Changing a nanobody against an acylphosphatase

The surface this nanobody covers is made of several loops, a stretch of helix and a few strand residues. It belongs to an acylphosphatase from Chitinophagaceae, and the sequence shown may be one domain of that protein.

Target: MPTQEWTISGRVQGVFYRASARQKAETLGLTGWVKNLPDGSVRLRATGPDGALAAMEAWCKVGPPGARVTEMQAQMLPEEQFDGFQIIR

Starting nanobody: QVQLQESGGGLVQAGGSLRLSCAASGRTYSISAVGWFRKAPGKEREFVAAIILSSGITYYADSVKGRFAFSRDNAKNTVYLQMNSLKPEDTAVYYCVALGGSLYYSGRDYEDEYWGQGTQVTVSS

Predicted structure:
């Protein structure tokens, strides 16, 4: 199954973006992780079917109600396996 | 570190009201936002509402807009979620979540999530 990474910029920290992202990823059956970066962005890496990854990408552009996404970068990565979906540091 | 204690849950008839409380203790000066998530049986946990403490700005899930409202008591380090016009689909365990933590030099680093143990809300038809 493919692995994809997103880096999301804007007002995305301090608004429960990571908790909401974990909820959405779990709903979609994705494994991976999400974390805050020091520059104020959020990075998310997920492995799953193409349909689930597309749905996750669409969600990432919006985020939870308090988020304001201004930019998102996406890249495909070599397949990586994860144990569930976790918030990491 | 921050500890959270929810209260105010219970059994209520459809159309009724409840007020949830989230009391914070510990390093409360570092808390920047408080929110509520809920988990119903057989469903995923979902975002309900959040308040940004510095600005007072609130955010709500579409399913609760106009029915739920924040208030707070700064002297008690407590936020409240007033839940009006309750529906059976609002039945869930409600979790208070706080964002906090940081280095000495303000929030340039990671913020941690602190979760309460949850309070049950049951809305009967």
């Amino acid at each position: 199954m493919p692995t994809q990474e997103w880096t999301i910029s804007g007002r995305v920290q301090g608004v429960f973006y990571r908790a909401s992202a974990r909820q959405k990823a779990e709903t979609l059956g994705l494994t991976g992780w999400v974390k805050n970066l020091p520059d104020g962005s959020v990075r998310l890496r997920a492995t799953g079917p193409d349909g689930a990854l597309a749905a996750m990408e669409a969600w990432c552009k919006v985020g939870p109600p308090g988020a304001r996404v201004t930019e998102m970068q996406a890249q495909m990565l070599p397949e990586e396996q994860f144990d569930g979906f976790q918030i990491i540091r | 570190q921050v500890q959270l204690q929810e209260s105010g849950g219970g059994l209520v008839q459809a159309g009724g009201s409840l007020r949830l409380s989230c009391a914070a203790s510990g390093r409360t000066y570092s808390i920047s936002a408080v929110g509520w998530f809920r988990k119903a049986p057989g469903k995923e946990r979902e975002f309900v509402a959040a308040i940004i403490l510095s600005s007072g700005i609130t955010y709500y899930a579409d399913s609760v807009k106009g029915r739920f409202a924040f208030s707070r008591d700064n002297a008690k380090n407590t936020v409240y979620l007033q839940m009006n016009s309750l529906k059976p689909e609002d039945t869930a365990v409600y979790y208070c979540v706080a964002l906090g933590g940081s280095l000495y030099y303000s929030g340039r680093d990671y913020e941690d999530e602190y979760w309460g143990q949850g309070t049950q809300v049951t809305v009967s038809s």

Nothing here is measured in a lab; structures and outcomes alike are computed predictions. Residues are numbered sequentially along each chain, without an antibody numbering scheme. Each variant is made from the best design so far, the incumbent, and compared with it.

The binder's Y59, in CDR2, rests against the target's loop residues P65 and G66. Can Y59L be regarded as beneficial for engaging the target? No, it is predicted to be detrimental. The variant has no reliable pose, so its contacts cannot be read. A flat ring may cover a proline and glycine better than a branched leucine does. The starting design remains the incumbent.

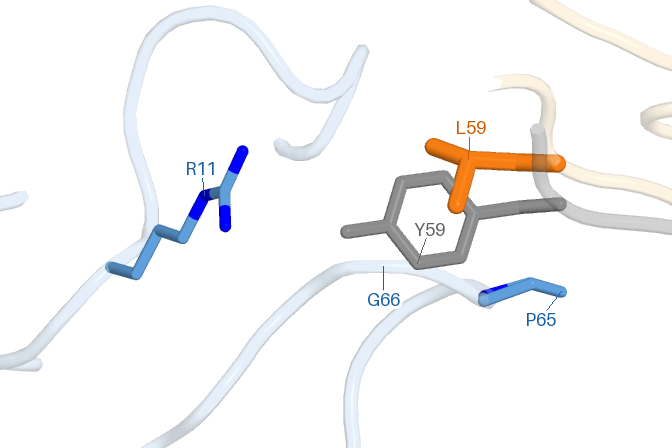
Y59L near the target's R11, P65 and G66, with the old side chain gray, the new one orange and target residues blue. These views use one predicted model apiece and draw its polar contacts as dashes; the description keeps to bonds found in a majority of the models.

G101, in the binder's CDR3, makes no lasting contact with the target. Would G101L be a step backward? No, it is a predicted step forward, and the variant becomes the incumbent. The leucine makes no lasting contact either, so the interface does not explain the gain. Replacing a flexible glycine might help settle the loop.

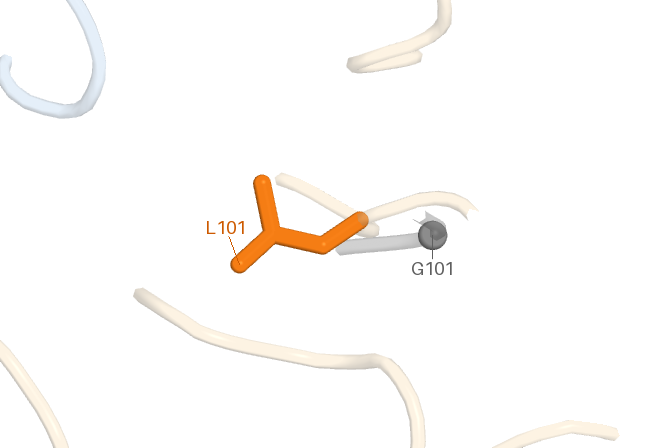
G101L, with no target residue near enough to draw.

Nearby in CDR3, the binder's L99 lies against the target's G14 and F16. L99F: keep or toss? Toss; predicted binding worsens sharply. No dependable pose emerges. Phenylalanine is hydrophobic too, but its larger, rigid ring probably fits poorly where leucine meets this target loop.

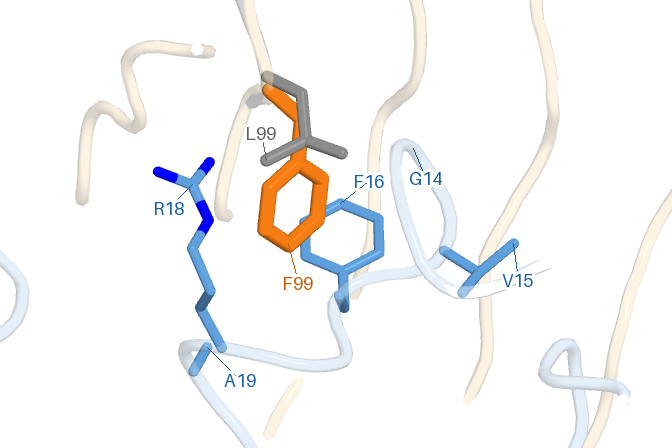
L99F laid onto the earlier design's pose, with the target's G14, V15, F16, R18 and A19.

The binder's A50, in CDR2, also touches the target's F16. Does A50L weaken predicted binding? Yes, greatly. The variant cannot be placed on the target with confidence. If alanine's methyl group already reaches the ring, a leucine likely intrudes on the space F16 needs.

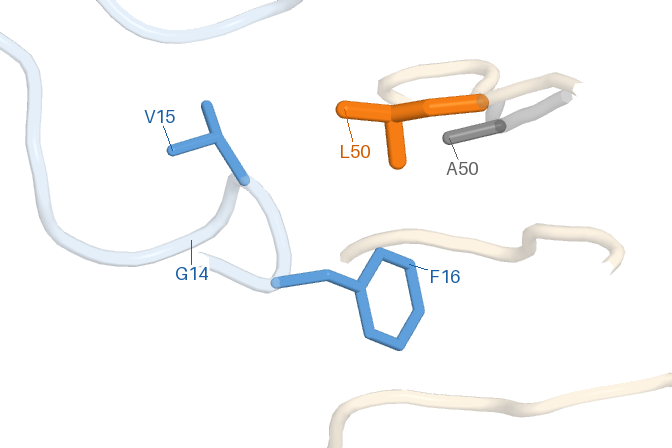
A50L beside the target's G14, V15 and F16.

Return to the binder's Y59, still against the target's P65 and G66. Suppose Y59L were present, this time alongside G101L. Would the nanobody become a poorer binder? Yes, a poorer one in the prediction. Now there is a pose to read: leucine still touches P65 and G66, while the binder's E113 loses its packing against the target's A19. The smaller side chain may seat the binder a little differently, with effects elsewhere in the interface.

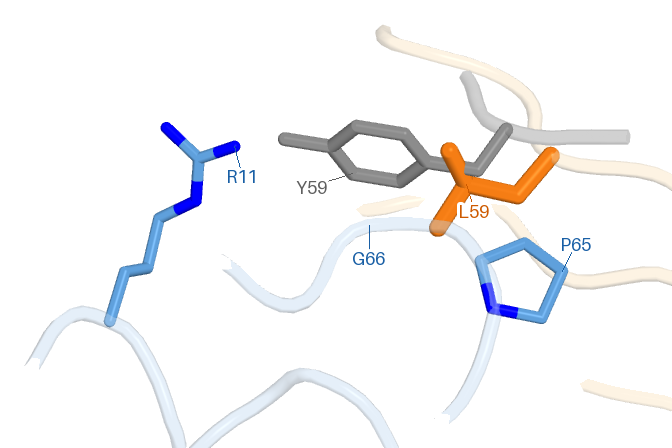
Y59L in the G101L background, with the target's R11, P65 and G66.

D109, in the binder's CDR3, only grazes the target's P38. Can D109E be counted as beneficial? Yes, it is predicted to help, and it joins G101L in the incumbent. The glutamate has no persistent target contact, but the binder's Y104 now packs against the target's R89 and hydrogen-bonds to it. Since the charge is unchanged, the extra length may act indirectly by rearranging CDR3.

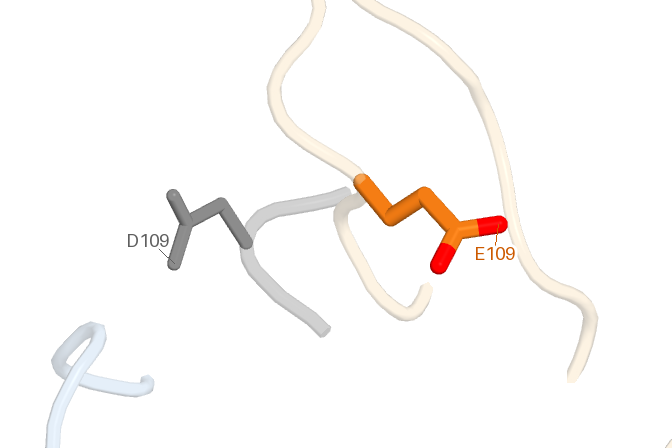
D109E, with the old binder laid onto the new pose and no target residue close enough to draw.

In CDR1, the binder's A33 sits against the target's F16. Would A33V be a step backward? Yes, predicted binding worsens greatly. There is no trustworthy pose. Valine adds just two methyl groups, but they branch close to the backbone, where they probably cannot turn away from the ring.

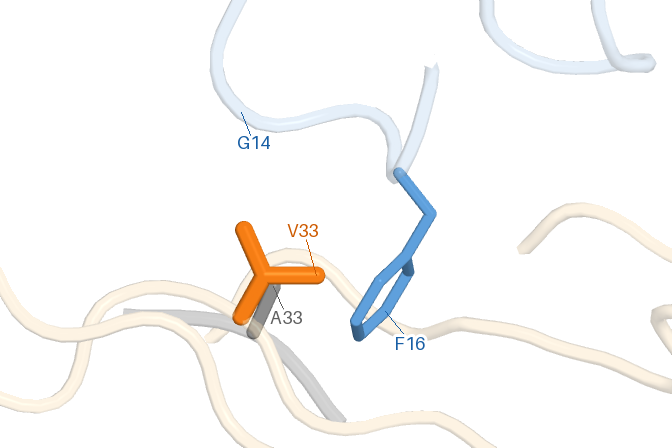
A33V next to the target's G14 and F16.

The incumbent still has the binder's Y59 over the target's P65 and G66. Y59T: keep or toss? Toss; modelled binding falls a long way. Threonine still touches both residues, so merely reaching them is not enough. Leucine and threonine both give up the ring, and the smaller, more polar threonine presumably replaces less of its broad packing surface.

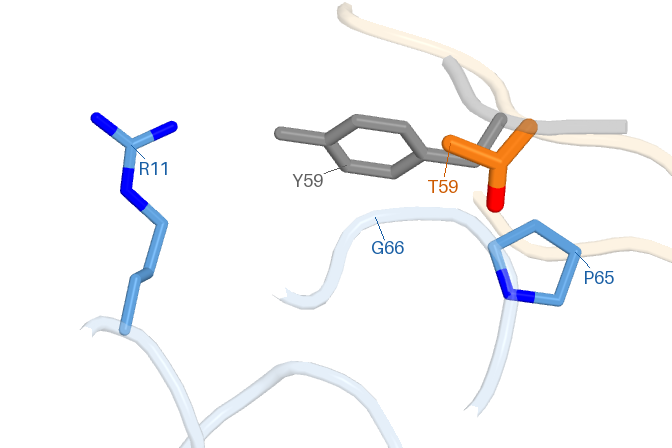
Y59T with the target's R11, P65 and G66.

The binder's V34, in CDR1, just brushes the target's F16. Does V34S weaken binding? Yes, it is predicted to. Serine brushes F16 in much the same way, so the contacts leave the loss unexplained. The valine may support the nanobody's own core, a job a small polar residue does poorly.

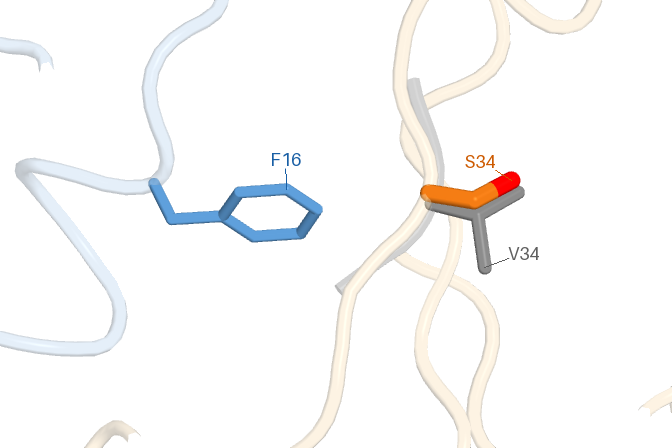
V34S and the target's F16.

V97, at the base of the binder's CDR3, presses against the target's F16. Suppose V97E were present. Would this be a poorer binder? Yes, a far poorer one by prediction. No convincing pose is found. Burying a carboxylate beside a phenyl ring would strip away its water without supplying a partner for the charge, which likely accounts for the loss.

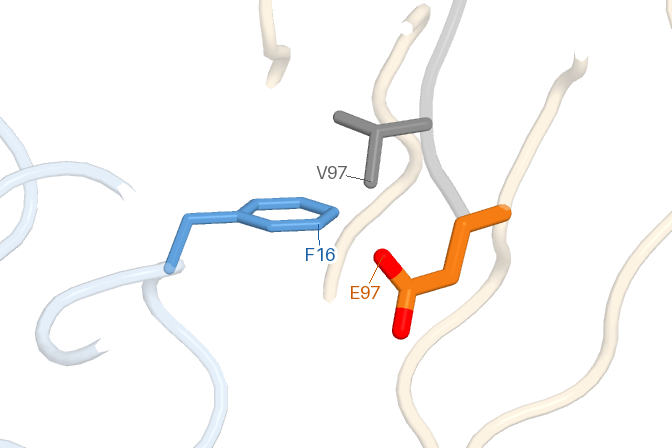
V97E and the target's F16.

Consider again the binder's A50, whose methyl group meets the target's F16. Can A50G be regarded as beneficial? No, it is computed to be detrimental, though less so than leucine was. Glycine hardly reaches the ring. Together the variants suggest a close fit, in which removing the methyl leaves a gap and enlarging it causes crowding.

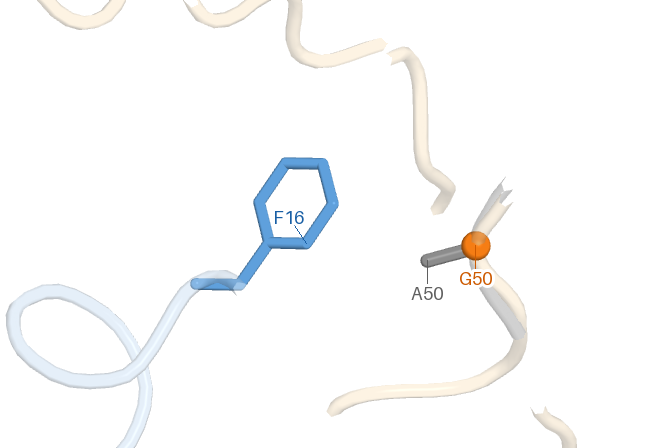
A50G and the target's F16.

G100, in the binder's CDR3, has no regular contact with the target. Would G100S be a step backward? No, the prediction is a step forward, and the incumbent now carries G100S/G101L/D109E. Serine also stays clear of the target, and the binder's R108 loses its packing against the target's P38. These contacts do not account for the gain; a less flexible loop is one possibility.

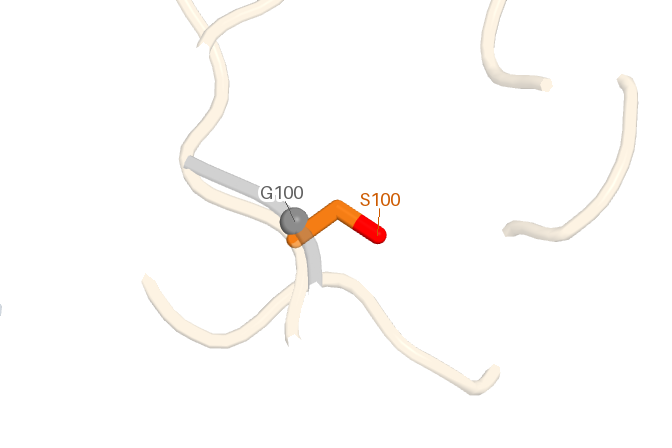
G100S, with no target residue within drawing range.

The binder's Y104, in CDR3, hydrogen-bonds to the target's R89. Y104H: keep or toss? Either, since predicted binding is about the same, and the incumbent keeps its tyrosine. Histidine holds no steady contact with the target. The hydrogen bond therefore seems dispensable, which cautions against crediting it for the earlier gain from D109E.

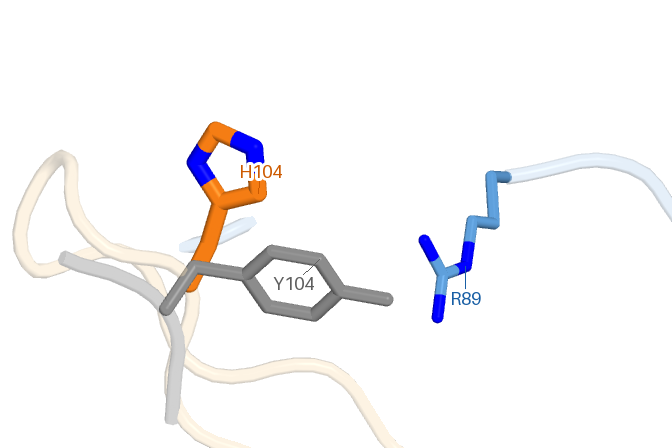
Y104H near the target's R89.

Back in CDR1, the binder's A33 still touches the target's F16. Does A33R weaken predicted binding? Yes, severely. The variant yields no reliable pose. Arginine can stack on aromatic rings, but it needs room to do so. With valine also faring badly, the simplest reading is lack of space, perhaps made worse here by a buried charge.

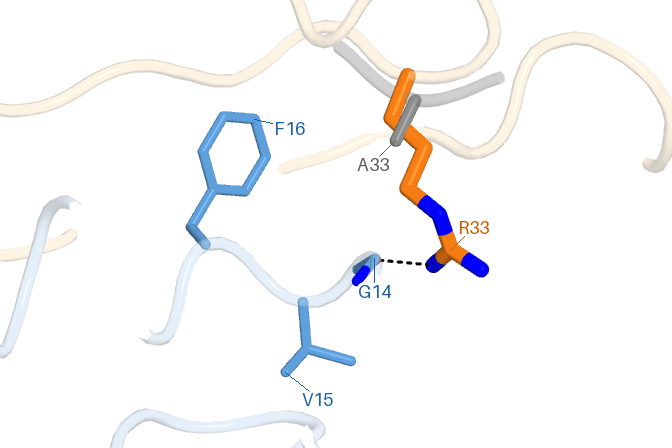
A33R beside the target's G14, V15 and F16.

The binder's L99 remains in contact with the target's G14 and F16. Suppose L99V were present. Would the nanobody bind more poorly? Yes, it is expected to bind much more poorly. Its position on the target becomes uncertain. Valine probably falls short where phenylalanine was too bulky, suggesting that leucine's shape matters as well as its hydrophobicity.

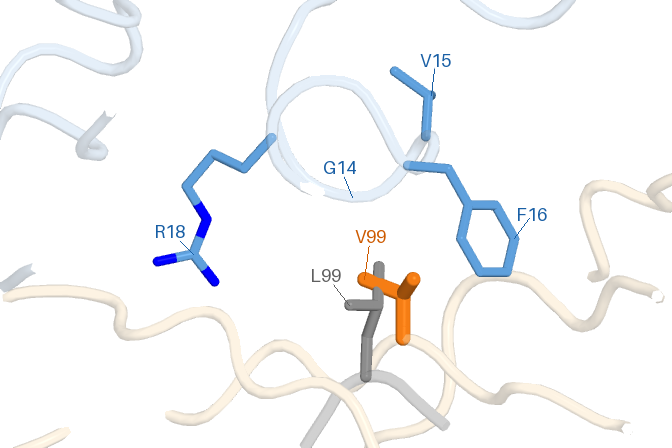
L99V with the target's G14, V15, F16 and R18.

In the incumbent, Y110 of the binder's CDR3 lies against the target's R89. Can Y110S be considered beneficial? No, it is predicted to be strongly detrimental. Serine keeps no stable target contact, and although the binder's R108 regains its packing on the target's P38, that does not compensate. The ring likely gives the long arginine side chain a surface that serine cannot.

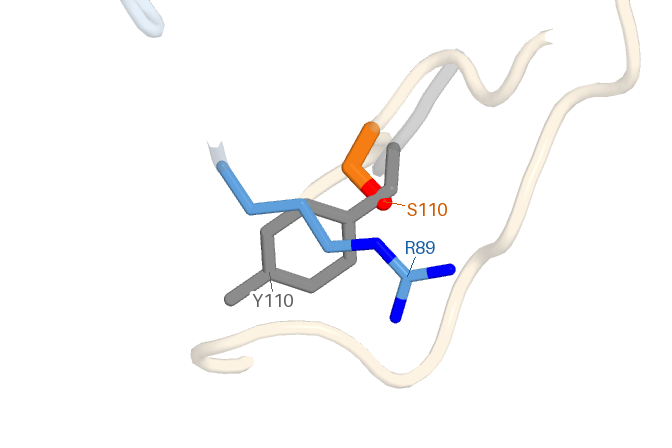
Y110S and the target's R89.

Take the same binder residue, Y110, with its ring against the target's R89. Would Y110D be a step backward? Yes, predicted binding worsens, though less than with serine, and the incumbent stands. Aspartate gives up the packing on R89 and hydrogen-bonds to the target's N36. That bond, or a negative charge near the target's arginines, may partly offset the missing ring.

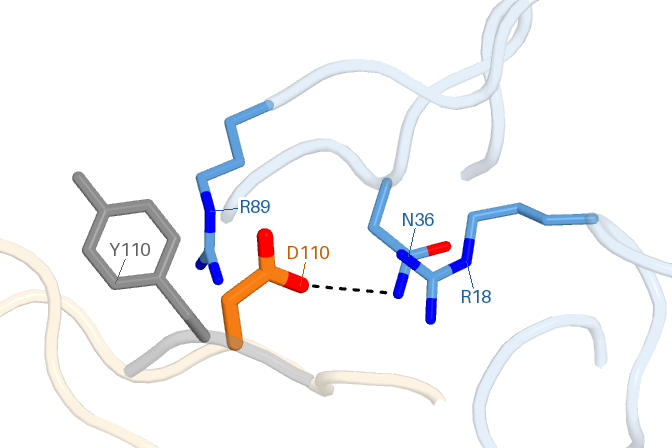
Y110D among the target's R18, N36 and R89.

The best design overall carries G100S/G101L/D109E, and its predicted interface is confident and far better than that of the start.

Final nanobody: QVQLQESGGGLVQAGGSLRLSCAASGRTYSISAVGWFRKAPGKEREFVAAIILSSGITYYADSVKGRFAFSRDNAKNTVYLQMNSLKPEDTAVYYCVALSLSLYYSGREYEDEYWGQGTQVTVSS

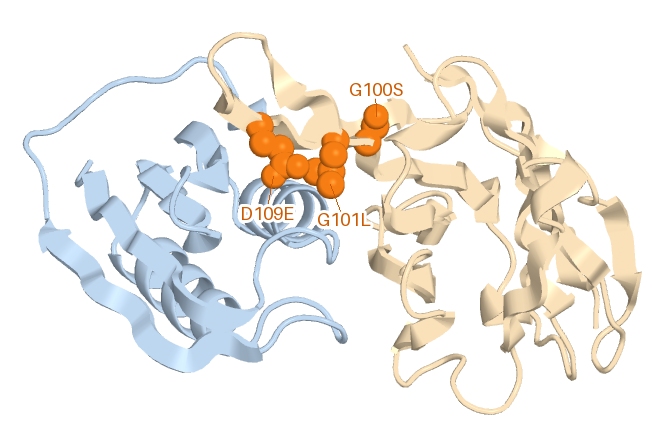
The whole final complex, with the target pale blue, the binder pale orange and side chains that differ from the start as orange spheres.

What does this target want from a binder? Above all, the predictions favor a fitted hydrophobic pocket for its F16, lined by the binder's A33, F37, F47, A50, V97 and L99. They favor alanine at 33 and 50, an uncharged residue such as valine at 97, and leucine at 99. Avoid extra bulk at 33, 50 or 99, a smaller residue at 50 or 99, and charge beside the ring. Valine is also preferred to serine at neighboring position 34.

Around the pocket, the predictions favor tyrosine at binder position 59, over the target's P65 and G66, and at 110, against its R89, whereas 104 tolerates histidine. Acidic binder residues supply polar contacts in the final model: E111 forms a salt bridge with the target's R18 and hydrogen-bonds to G14 and N36, D112 pairs with R89, E113 bonds to the backbone of A19, and E44 bonds to Q23 and T27. These acidic residues, like the binder's F37 and F47, were never varied, so their importance is inferred from the structure alone.

The predicted gains all come from CDR3 positions with little or no target contact: serine at 100, leucine at 101 and glutamate at 109. The predictions thus favor preserving the pocket and the tyrosines at 59 and 110 while adjusting the loop around them.